Substitutions in an antibody Fv directed at a transglycosylase SLT domain-containing protein

The target was a transglycosylase SLT domain-containing protein from Rhodospirillales, with the sequence: MPAPLLACVLAAAIRYDIPPRVFPTIWEVERGANGVVHRNADGSSDLGLMQINTRWVSVISKITHMPAVQTAARLVSDGCFNVAASAVVLRTYLDETHGDLMQAIGDYHSHTHGLNEDYQKKILEQARRLFPTPPAQ

The starting antibody Fv, numbered sequentially along each chain, was: VH: QVQLVESGGGVVQPGRSLRLSCAASGFTIRKAAMHWVRQTTGKGLEWVAIIRRYVDIKYYADSVKGRLTISRDNSKNTLYLQMNSLRVEDTALYYCAREPYETTSGTVTDGIWGQGTMVTVSS VL: DIQMTQSPSTLSASVGDRVTITCRASQSVSNNLAWYQQKPGKAPNLLIYKASTLQSGVPSRFSGSGSGTEFTLTISSLQPDDFATYYCQQYNNGYTFGQGTRVEIK

Predicted starting complex, target first:
Amino acid sequence: MPAPLLACVLAAAIRYDIPPRVFPTIWEVERGANGVVHRNADGSSDLGLMQINTRWVSVISKITHMPAVQTAARLVSDGCFNVAASAVVLRTYLDETHGDLMQAIGDYHSHTHGLNEDYQKKILEQARRLFPTPPAQ
Amino acid sequence: QVQLVESGGGVVQPGRSLRLSCAASGFTIRKAAMHWVRQTTGKGLEWVAIIRRYVDIKYYADSVKGRLTISRDNSKNTLYLQMNSLRVEDTALYYCAREPYETTSGTVTDGIWGQGTMVTVSS
Amino acid sequence: DIQMTQSPSTLSASVGDRVTITCRASQSVSNNLAWYQQKPGKAPNLLIYKASTLQSGVPSRFSGSGSGTEFTLTISSLQPDDFATYYCQQYNNGYTFGQGTRVEIK
């Protein structure tokens, strides 16, 4: 995780009650960056640093009181805005999974069962490499 | 000293509006998922609406969609239920409730309910 | 659209009895199941969440078990304070209460 973004990660983690180690771990698996857009097979796209799927643009638009086009553009170009948006996504899935962190992280990537499980395996591999002790629950 | 206190109930005619309030004390309302649940005379519990932790993502029961709106004012630590186009079927005791949750530090926060506020819709 | 069915609807028991209440879901709810106790004139009170986790301050005579579609609340030795109505609630997809089970003195 680039050092200038660590302050944004810690702020987002505190604001949304997310384990802070989740952000650099997802970033290592997603390999996103400012300006990066990946087109998905279903016609959606993954935007920017944390690879926020375009399905979230309407939610972030409502929370930030910004037009959807402007929200999507900021997700692509603004790493700290993107990190804050990823915290909203993670909080939503954490609440839906009732605190099941690994399932919520899988849902961040895909609700398709096989793709979800493959993503969780990649996350565990990166978490063990980046943080020799296991992440908190 | 965690407490939820509902208010704003009363007797109203069908088609009218009412706003329920739920004042929270002893915890920060933004940090919890908050619900409205109603109970009809006689016995049934029916979930009405939720507003999620930290994020104002809202869900409603089909029976109330488009008529009832959940919201919160974090500066007043208060949850609201705006009730429009009221029907006789909306007559119930309305509870607000905090969903239990665990923080990332491992602190467990219990679920709690208020005592309810009565809404009677009669012609 | 998950329906929750409790049985029995009413249960008569004596102090000291082992009481068992069941809750059946119309489709799997994993372990996302809560149990509530409600006494007349009072708000519901959460006893158990995640099917088997006791909320703080809940006496150890209460226990919950089950997963998927079948769940059980057990009171190992009924006390006078336990005469109440009990509700299950699924929170796996939407939020649905069972119809309630009234536990009354025999």

All structures and outcomes described here were predicted by computation, and none was measured experimentally.

The first design carried heavy-chain R53Y/Y54W. In the starting complex, heavy-chain R53 formed a salt bridge with target D17 and lay against target R91 and D95, while heavy-chain Y54 contacted target R15, Y16, D17 and R91. The binder bearing this pair was predicted to fall far short of the parent sequence. It could not be placed on the target with confidence. Loss of the salt bridge or crowding by the new rings may have been responsible, but the two substitutions could not be separated.

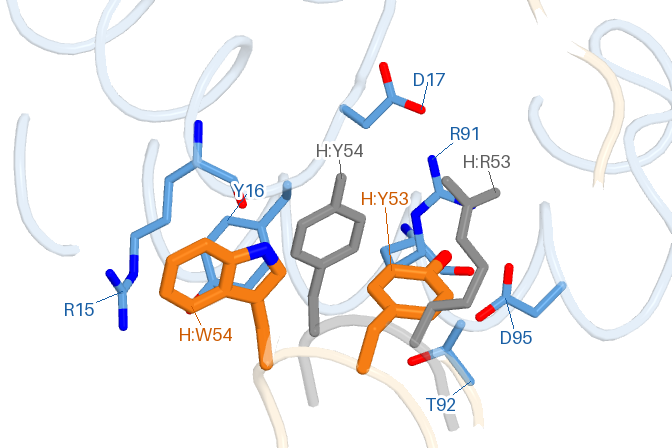
Heavy-chain R53Y/Y54W is overlaid on the earlier pose near target R15, Y16, D17, R91 and D95, with old side chains in gray, new ones in orange and target residues in blue. In every panel, a dashed line is a polar contact in that particular model; the discussion ignores those that don't recur across predictions.

The second design introduced heavy-chain R52F, replacing an arginine that only grazed target D95 and E96. In the model, this substitution appeared to leave the binder better at binding the target. The phenylalanine packed against target T92, D95 and E96, and heavy-chain V55 exchanged a contact with target I63 for one with target R91. Although the nearby acids might seem to suit arginine, a flat ring probably covered this helical surface more effectively. The substitution was carried forward into the parent sequence.

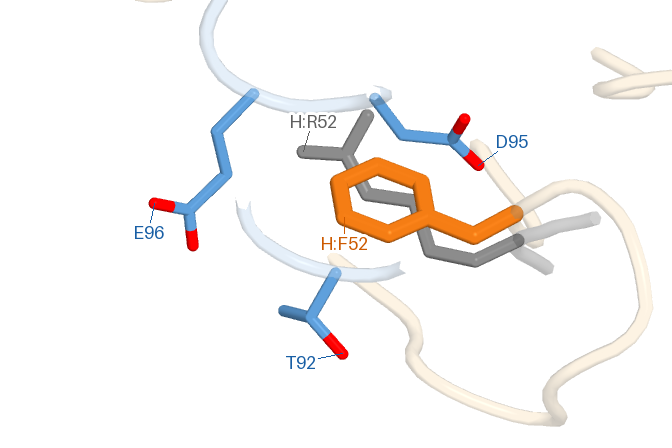
Heavy-chain R52F is shown beside target T92, D95 and E96.

The third design combined heavy-chain R53Q/I57Y. Heavy-chain R53 now made a backbone hydrogen bond to target D95 as well as its salt bridge with target D17, and heavy-chain I57 rested on target T92. Introducing the pair gave much looser predicted binding. No reliable pose emerged. Glutamine cannot form a salt bridge, and tyrosine may have been too large for the space beside target T92, so either change could have contributed.

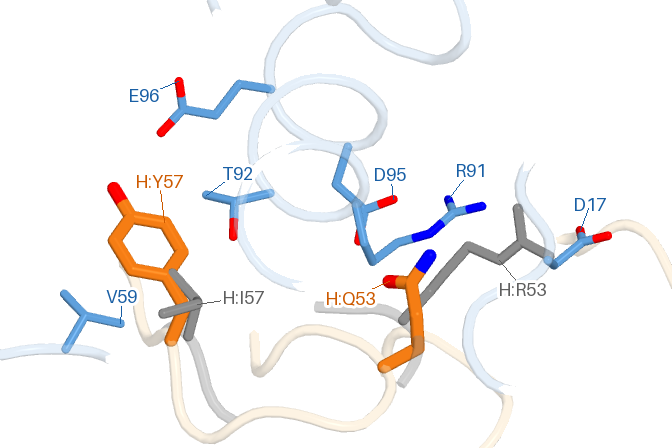
Heavy-chain R53Q/I57Y is overlaid on the earlier pose near target D17, V59, R91, T92 and D95.

The fourth design, heavy-chain K31M, changed a CDR-H1 lysine that had no consistent contact with the target. The resulting complex was predicted to be far looser than that of the parent sequence. Its arrangement was uncertain, and direct contacts did not explain the loss.

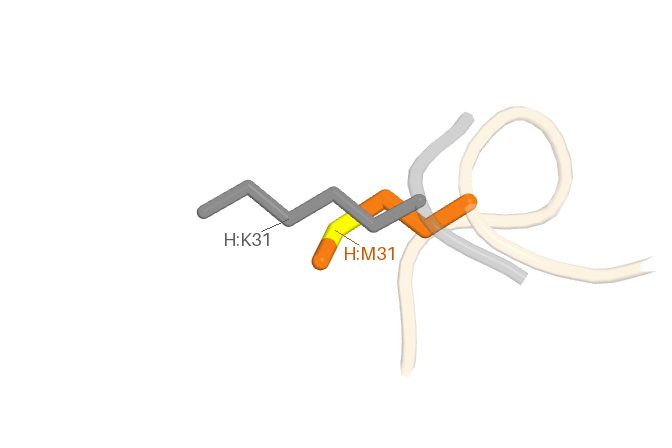
Heavy-chain K31M is shown with no target residue near enough to be drawn.

The fifth design carried heavy-chain F52L/Y59D/T104I. Heavy-chain F52 covered target T92, D95 and E96, and heavy-chain Y59 hydrogen-bonded to target E96. In CDR-H3, T104 bonded to target D17 through both backbone and side chain and also touched target I18 and P19. This binder was predicted to underperform the parent sequence by a wide margin, and the model found no dependable placement for it. Each substitution had a plausible cost: leucine removed the ring, aspartate brought a negative charge toward target E96, and isoleucine lacked the threonine hydroxyl.

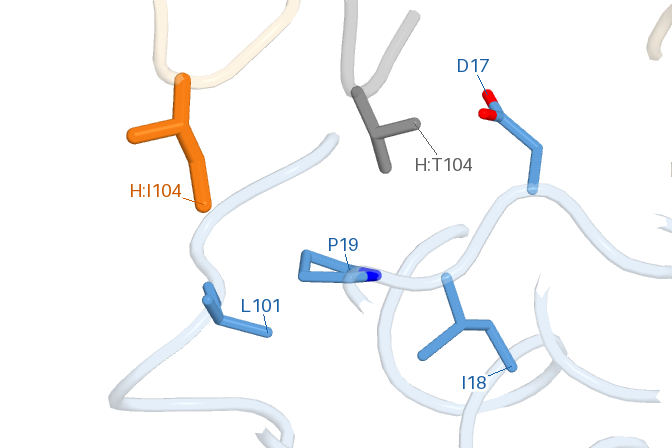
Heavy-chain T104I is overlaid on the earlier pose near target D17, I18, P19 and L101.

The sixth design altered CDR-H2 with heavy-chain F52N/Y54M/I57L. Heavy-chain F52 and I57 lay on the helix around target T92, while heavy-chain Y54 spanned target R15, Y16, D17 and R91. In the model, these substitutions appeared to leave the binder much worse at binding. The asparagine touched only target D95, the methionine retained only target Y16 and D17, and heavy-chain R30 lost its hydrogen bond to the backbone of target R15. The leucine reached target V59 as well as T92, but this apparently did not offset the packing lost with the two rings.

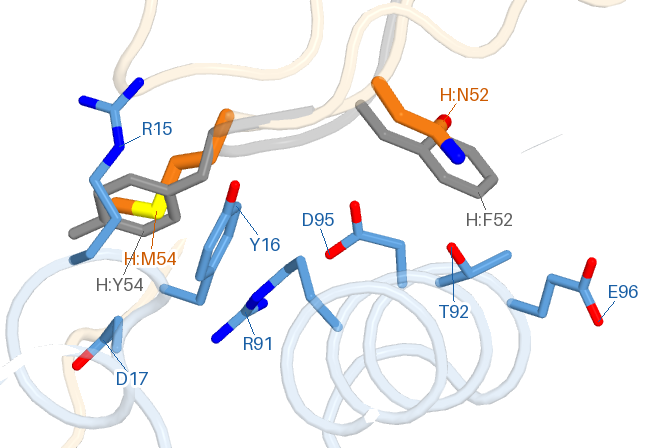
Heavy-chain F52N/Y54M is shown with target R15, Y16, D17, R91, T92, D95 and E96.

The seventh design, heavy-chain F52H/R53Y, replaced both the ring over target T92, D95 and E96 and the arginine paired with target D17. With these substitutions, modelled binding became far looser. The pose was too uncertain for new contacts to be assigned. As in the first and third designs, removal of the arginine was a possible cause, although the smaller, more polar histidine could also have mattered.

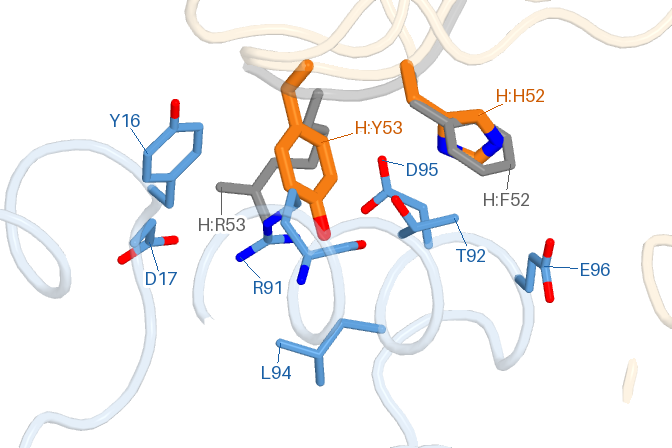
Heavy-chain F52H/R53Y is overlaid on the earlier pose near target D17, R91, T92, D95 and E96.

The eighth design carried heavy-chain R30Y/F52N/T104A. Heavy-chain R30 had bonded to the backbone of target R15 despite their like charges, heavy-chain F52 had lain on the target helix, and heavy-chain T104 had bonded to target D17. The predicted complex was much looser than with the parent sequence and had no well-defined pose. Any relief of charge repulsion was presumably outweighed by lost hydrogen bonds, lost ring packing or both.

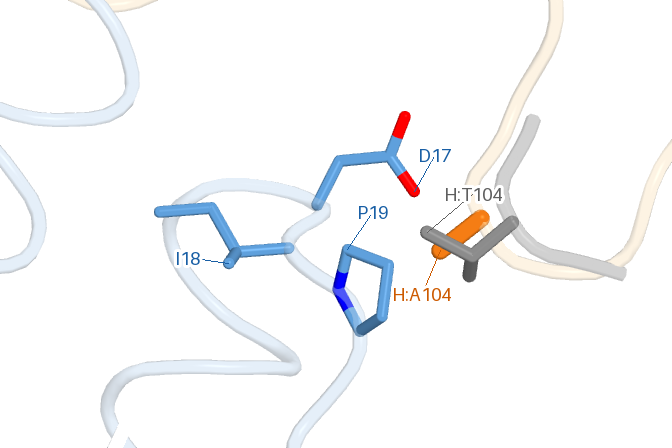
Heavy-chain T104A is shown beside target D17, I18 and P19.

The ninth design joined heavy-chain Y54V/I57T with light-chain S30K. The tyrosine had contacted target R15, Y16, D17 and R91, the isoleucine had touched target T92, and the serine had no persistent partner. The binder bearing these substitutions was predicted to outperform the parent sequence, and all three were retained.

The binder shifted on the target. Light-chain K30 formed a salt bridge with target D100, heavy-chain V54 settled against target V88 and R91, and heavy-chain T57 only brushed target T92 and E96. Heavy-chain R53 gained a salt bridge with target D95, heavy-chain E99 a hydrogen bond to target H98, and heavy-chain V55 a contact with target V59. In exchange, heavy-chain R30 lost both its hydrogen bond and its like-charge encounter with target R15, and heavy-chain F52 left target T92. The new charge pairs may have favored this pose, but no single substitution could be credited.

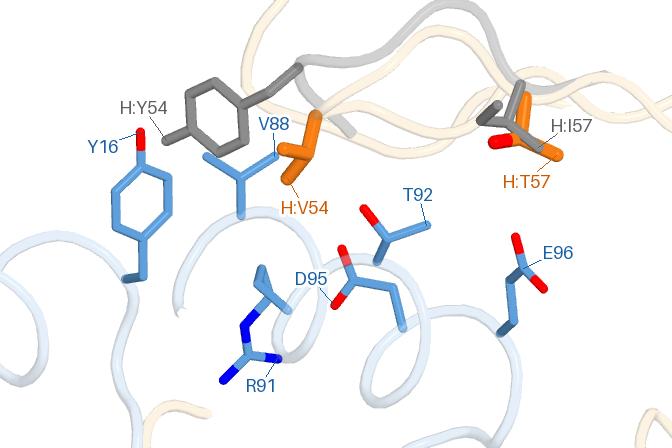
Heavy-chain Y54V/I57T is shown near target Y16, V88, R91, T92 and E96, with the earlier binder overlaid on the new pose.

The tenth design introduced heavy-chain Y101H/T104D into CDR-H3. The tyrosine hydrogen-bonded to target D17 and R91 and leaned on the latter, while the threonine also bonded to target D17. In the model, the pair appeared to make the binder far worse at binding. The histidine found no stable contact, the aspartate sat close to target D17, and the salt bridge from light-chain K30 to target D100 disappeared. Taking hydrogen-bond donors away from target D17 while setting another acid beside it probably explained the decline.

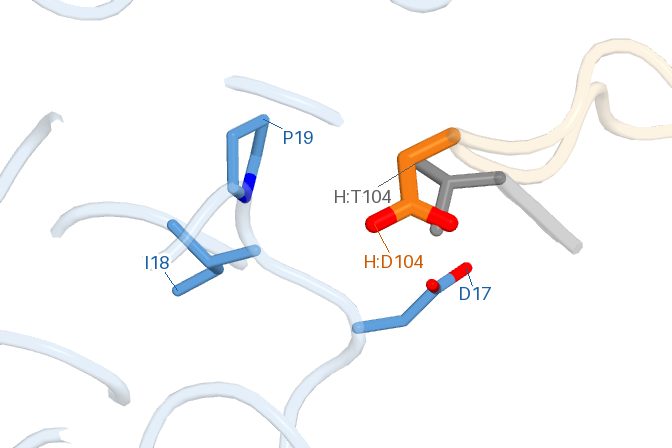
Heavy-chain T104D is shown beside target D17, I18 and P19.

The eleventh design made the single substitution heavy-chain R53K. In the parent sequence, this arginine packed against target D95 and formed a salt bridge with it, close to the positive charge of target R91. Introducing lysine gave much looser predicted binding. The lysine paired with target D17 instead and remained near target R91. The pose shifted, bringing heavy-chain V54 and V55 onto target Y16 but breaking CDR-H2 packing against target V59, R91 and E96. Positive charge alone therefore seemed insufficient, and the broad guanidinium group of arginine may have been needed to hold the loop at target D95.

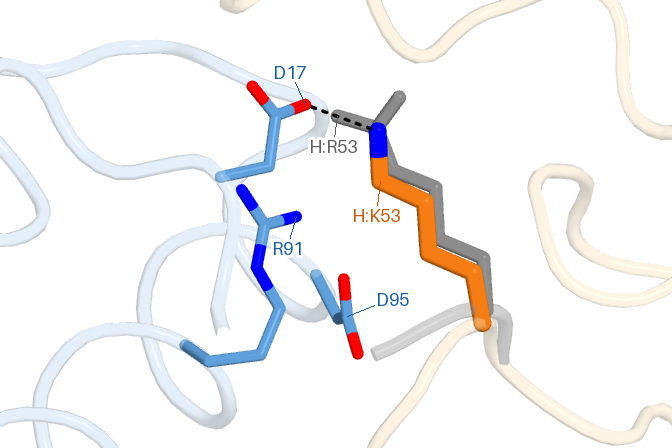
Heavy-chain R53K is shown with target D17, R91 and D95, with the earlier binder overlaid on the new pose.

The twelfth design paired heavy-chain E102S with light-chain Y91F. The glutamate made only marginal contact with target D17, whereas the tyrosine lay against target H98 and formed a backbone hydrogen bond to it. The resulting complex was predicted to be tighter than that of the parent sequence, and both substitutions were carried forward. The serine remained peripheral and the phenylalanine preserved both interactions with target H98, so the contacts did not account for the gain. Removing a negative charge near target D17 may have helped, although that change was not tested alone.

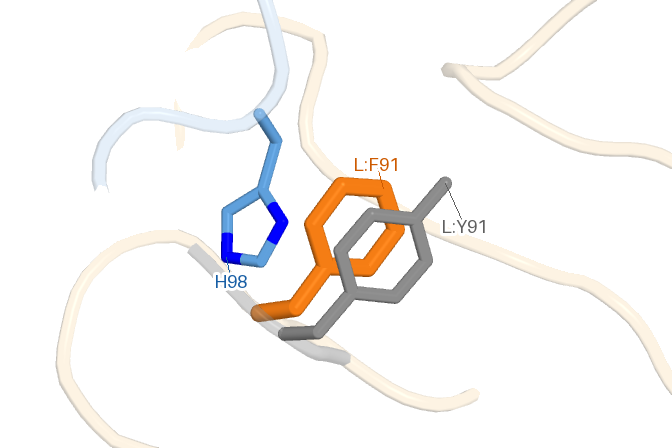
Light-chain Y91F is shown beside target H98.

The thirteenth design carried heavy-chain F52Y/R53Q/V55S. The phenylalanine had covered target D95 and E96, the arginine had formed the salt bridge with target D95, and the valine had touched target V59. This binder was predicted to perform far below the parent sequence. The tyrosine packed much as before, the glutamine hydrogen-bonded to target D95, and the serine bonded to target T92, while light-chain Y95 lost its hydrogen bond to target H98. The new neutral hydrogen bonds were probably poor replacements for a salt bridge and a hydrophobic contact.

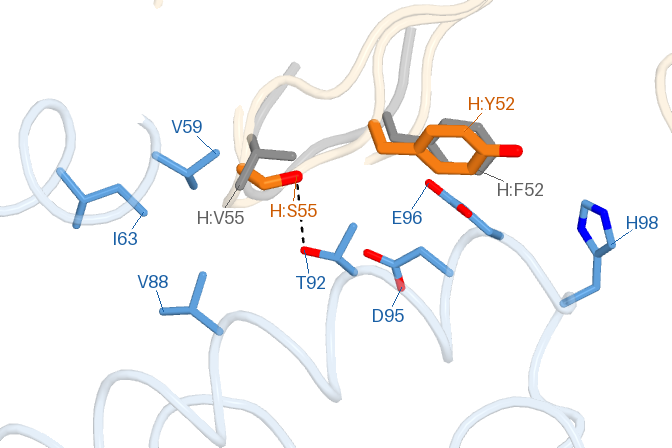
Heavy-chain F52Y/V55S is shown with target V59, T92, D95, E96 and H98.

The fourteenth design, heavy-chain E99T, replaced the glutamate that hydrogen-bonded to target H98. In the model, this appeared to leave the binder much less able to bind. The threonine made no lasting target contact, and heavy-chain Y101 also lost its interactions with target D17 and R91. The longer, acidic side chain may thus have both reached the histidine and helped to position CDR-H3.

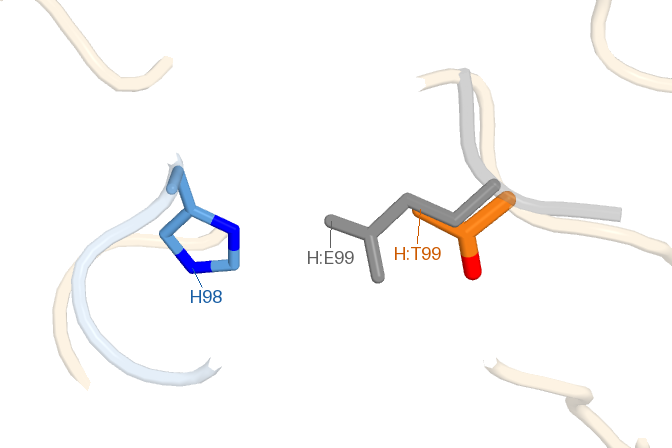
Heavy-chain E99T is shown with target H98.

The fifteenth design introduced light-chain F91L, at the residue that packed against target H98 and made a backbone hydrogen bond to it. Computed binding became far looser. The leucine kept both interactions, but light-chain Y95 lost its hydrogen bond to the same histidine. Since both tyrosine and phenylalanine had been accommodated here, an aromatic ring may have helped to shape the site around target H98, although the contacts only partly explained so large a loss.

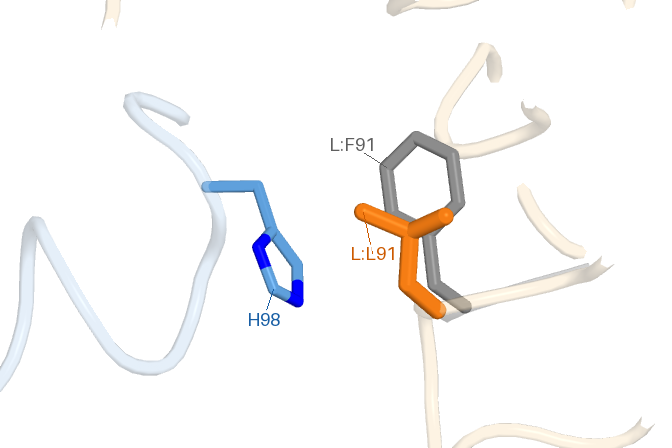
Light-chain F91L is shown beside target H98.

The sixteenth design, heavy-chain Y101S, replaced the tyrosine that hydrogen-bonded to target D17 and R91 and rested on that arginine. The complex was expected to be much looser than with the parent sequence. The serine had no consistent partner, and the light-chain bonds from K30 to target D100 and from Y95 to target H98 were also lost. Like histidine in the tenth design, serine was probably too short to bridge the two target residues.

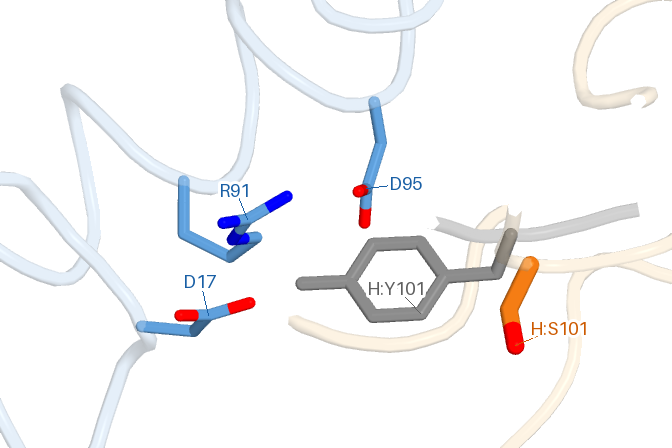
Heavy-chain Y101S is shown with target D17, R91 and D95.

The best design overall was the twelfth, which had accumulated heavy-chain R52F/Y54V/I57T/E102S and light-chain S30K/Y91F. It was predicted to bind far better than the starting Fv, although its interface was modelled with only moderate confidence.

Its sequence was: VH: QVQLVESGGGVVQPGRSLRLSCAASGFTIRKAAMHWVRQTTGKGLEWVAIIFRVVDTKYYADSVKGRLTISRDNSKNTLYLQMNSLRVEDTALYYCAREPYSTTSGTVTDGIWGQGTMVTVSS VL: DIQMTQSPSTLSASVGDRVTITCRASQSVKNNLAWYQQKPGKAPNLLIYKASTLQSGVPSRFSGSGSGTEFTLTISSLQPDDFATYYCQQFNNGYTFGQGTRVEIK

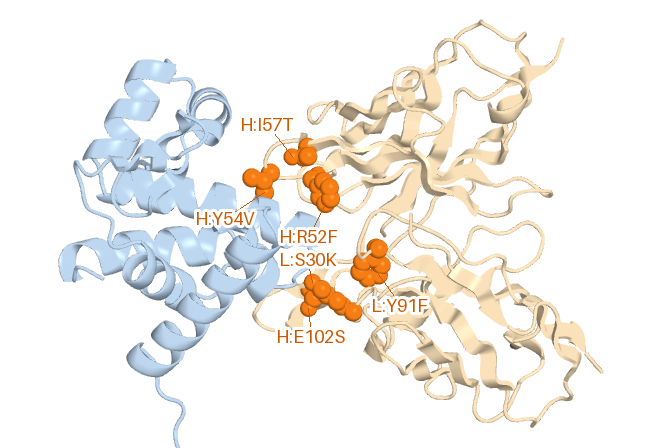
The whole final complex is shown with the target in pale blue, the binder in pale orange and the side chains that differ from the start as orange spheres.

Taken together, the predictions favored a binder that engaged three parts of the target. Along the target helix from V88 to E96, they favored phenylalanine at heavy-chain position 52 and arginine at position 53, where even lysine did not suffice. Heavy-chain V54, V55 and Y59 added packing and a hydrogen bond on and beside this helix, although their separate contributions were not established. Around target D17 and R91, they favored the long, hydroxyl-bearing ring of heavy-chain Y101 and, less certainly, the hydroxyl of heavy-chain T104. At the target loop bearing H98 and D100, they favored glutamate at heavy-chain position 99 and an aromatic ring at light-chain position 91, accompanied by a hydrogen bond from light-chain Y95 and a salt bridge from light-chain K30. The predictions argued against shortening these rings, neutralizing heavy-chain R53 or E99, or replacing heavy-chain K31 with methionine. On the evidence of combined substitutions, they also disfavored new acidic side chains beside target D17 or E96.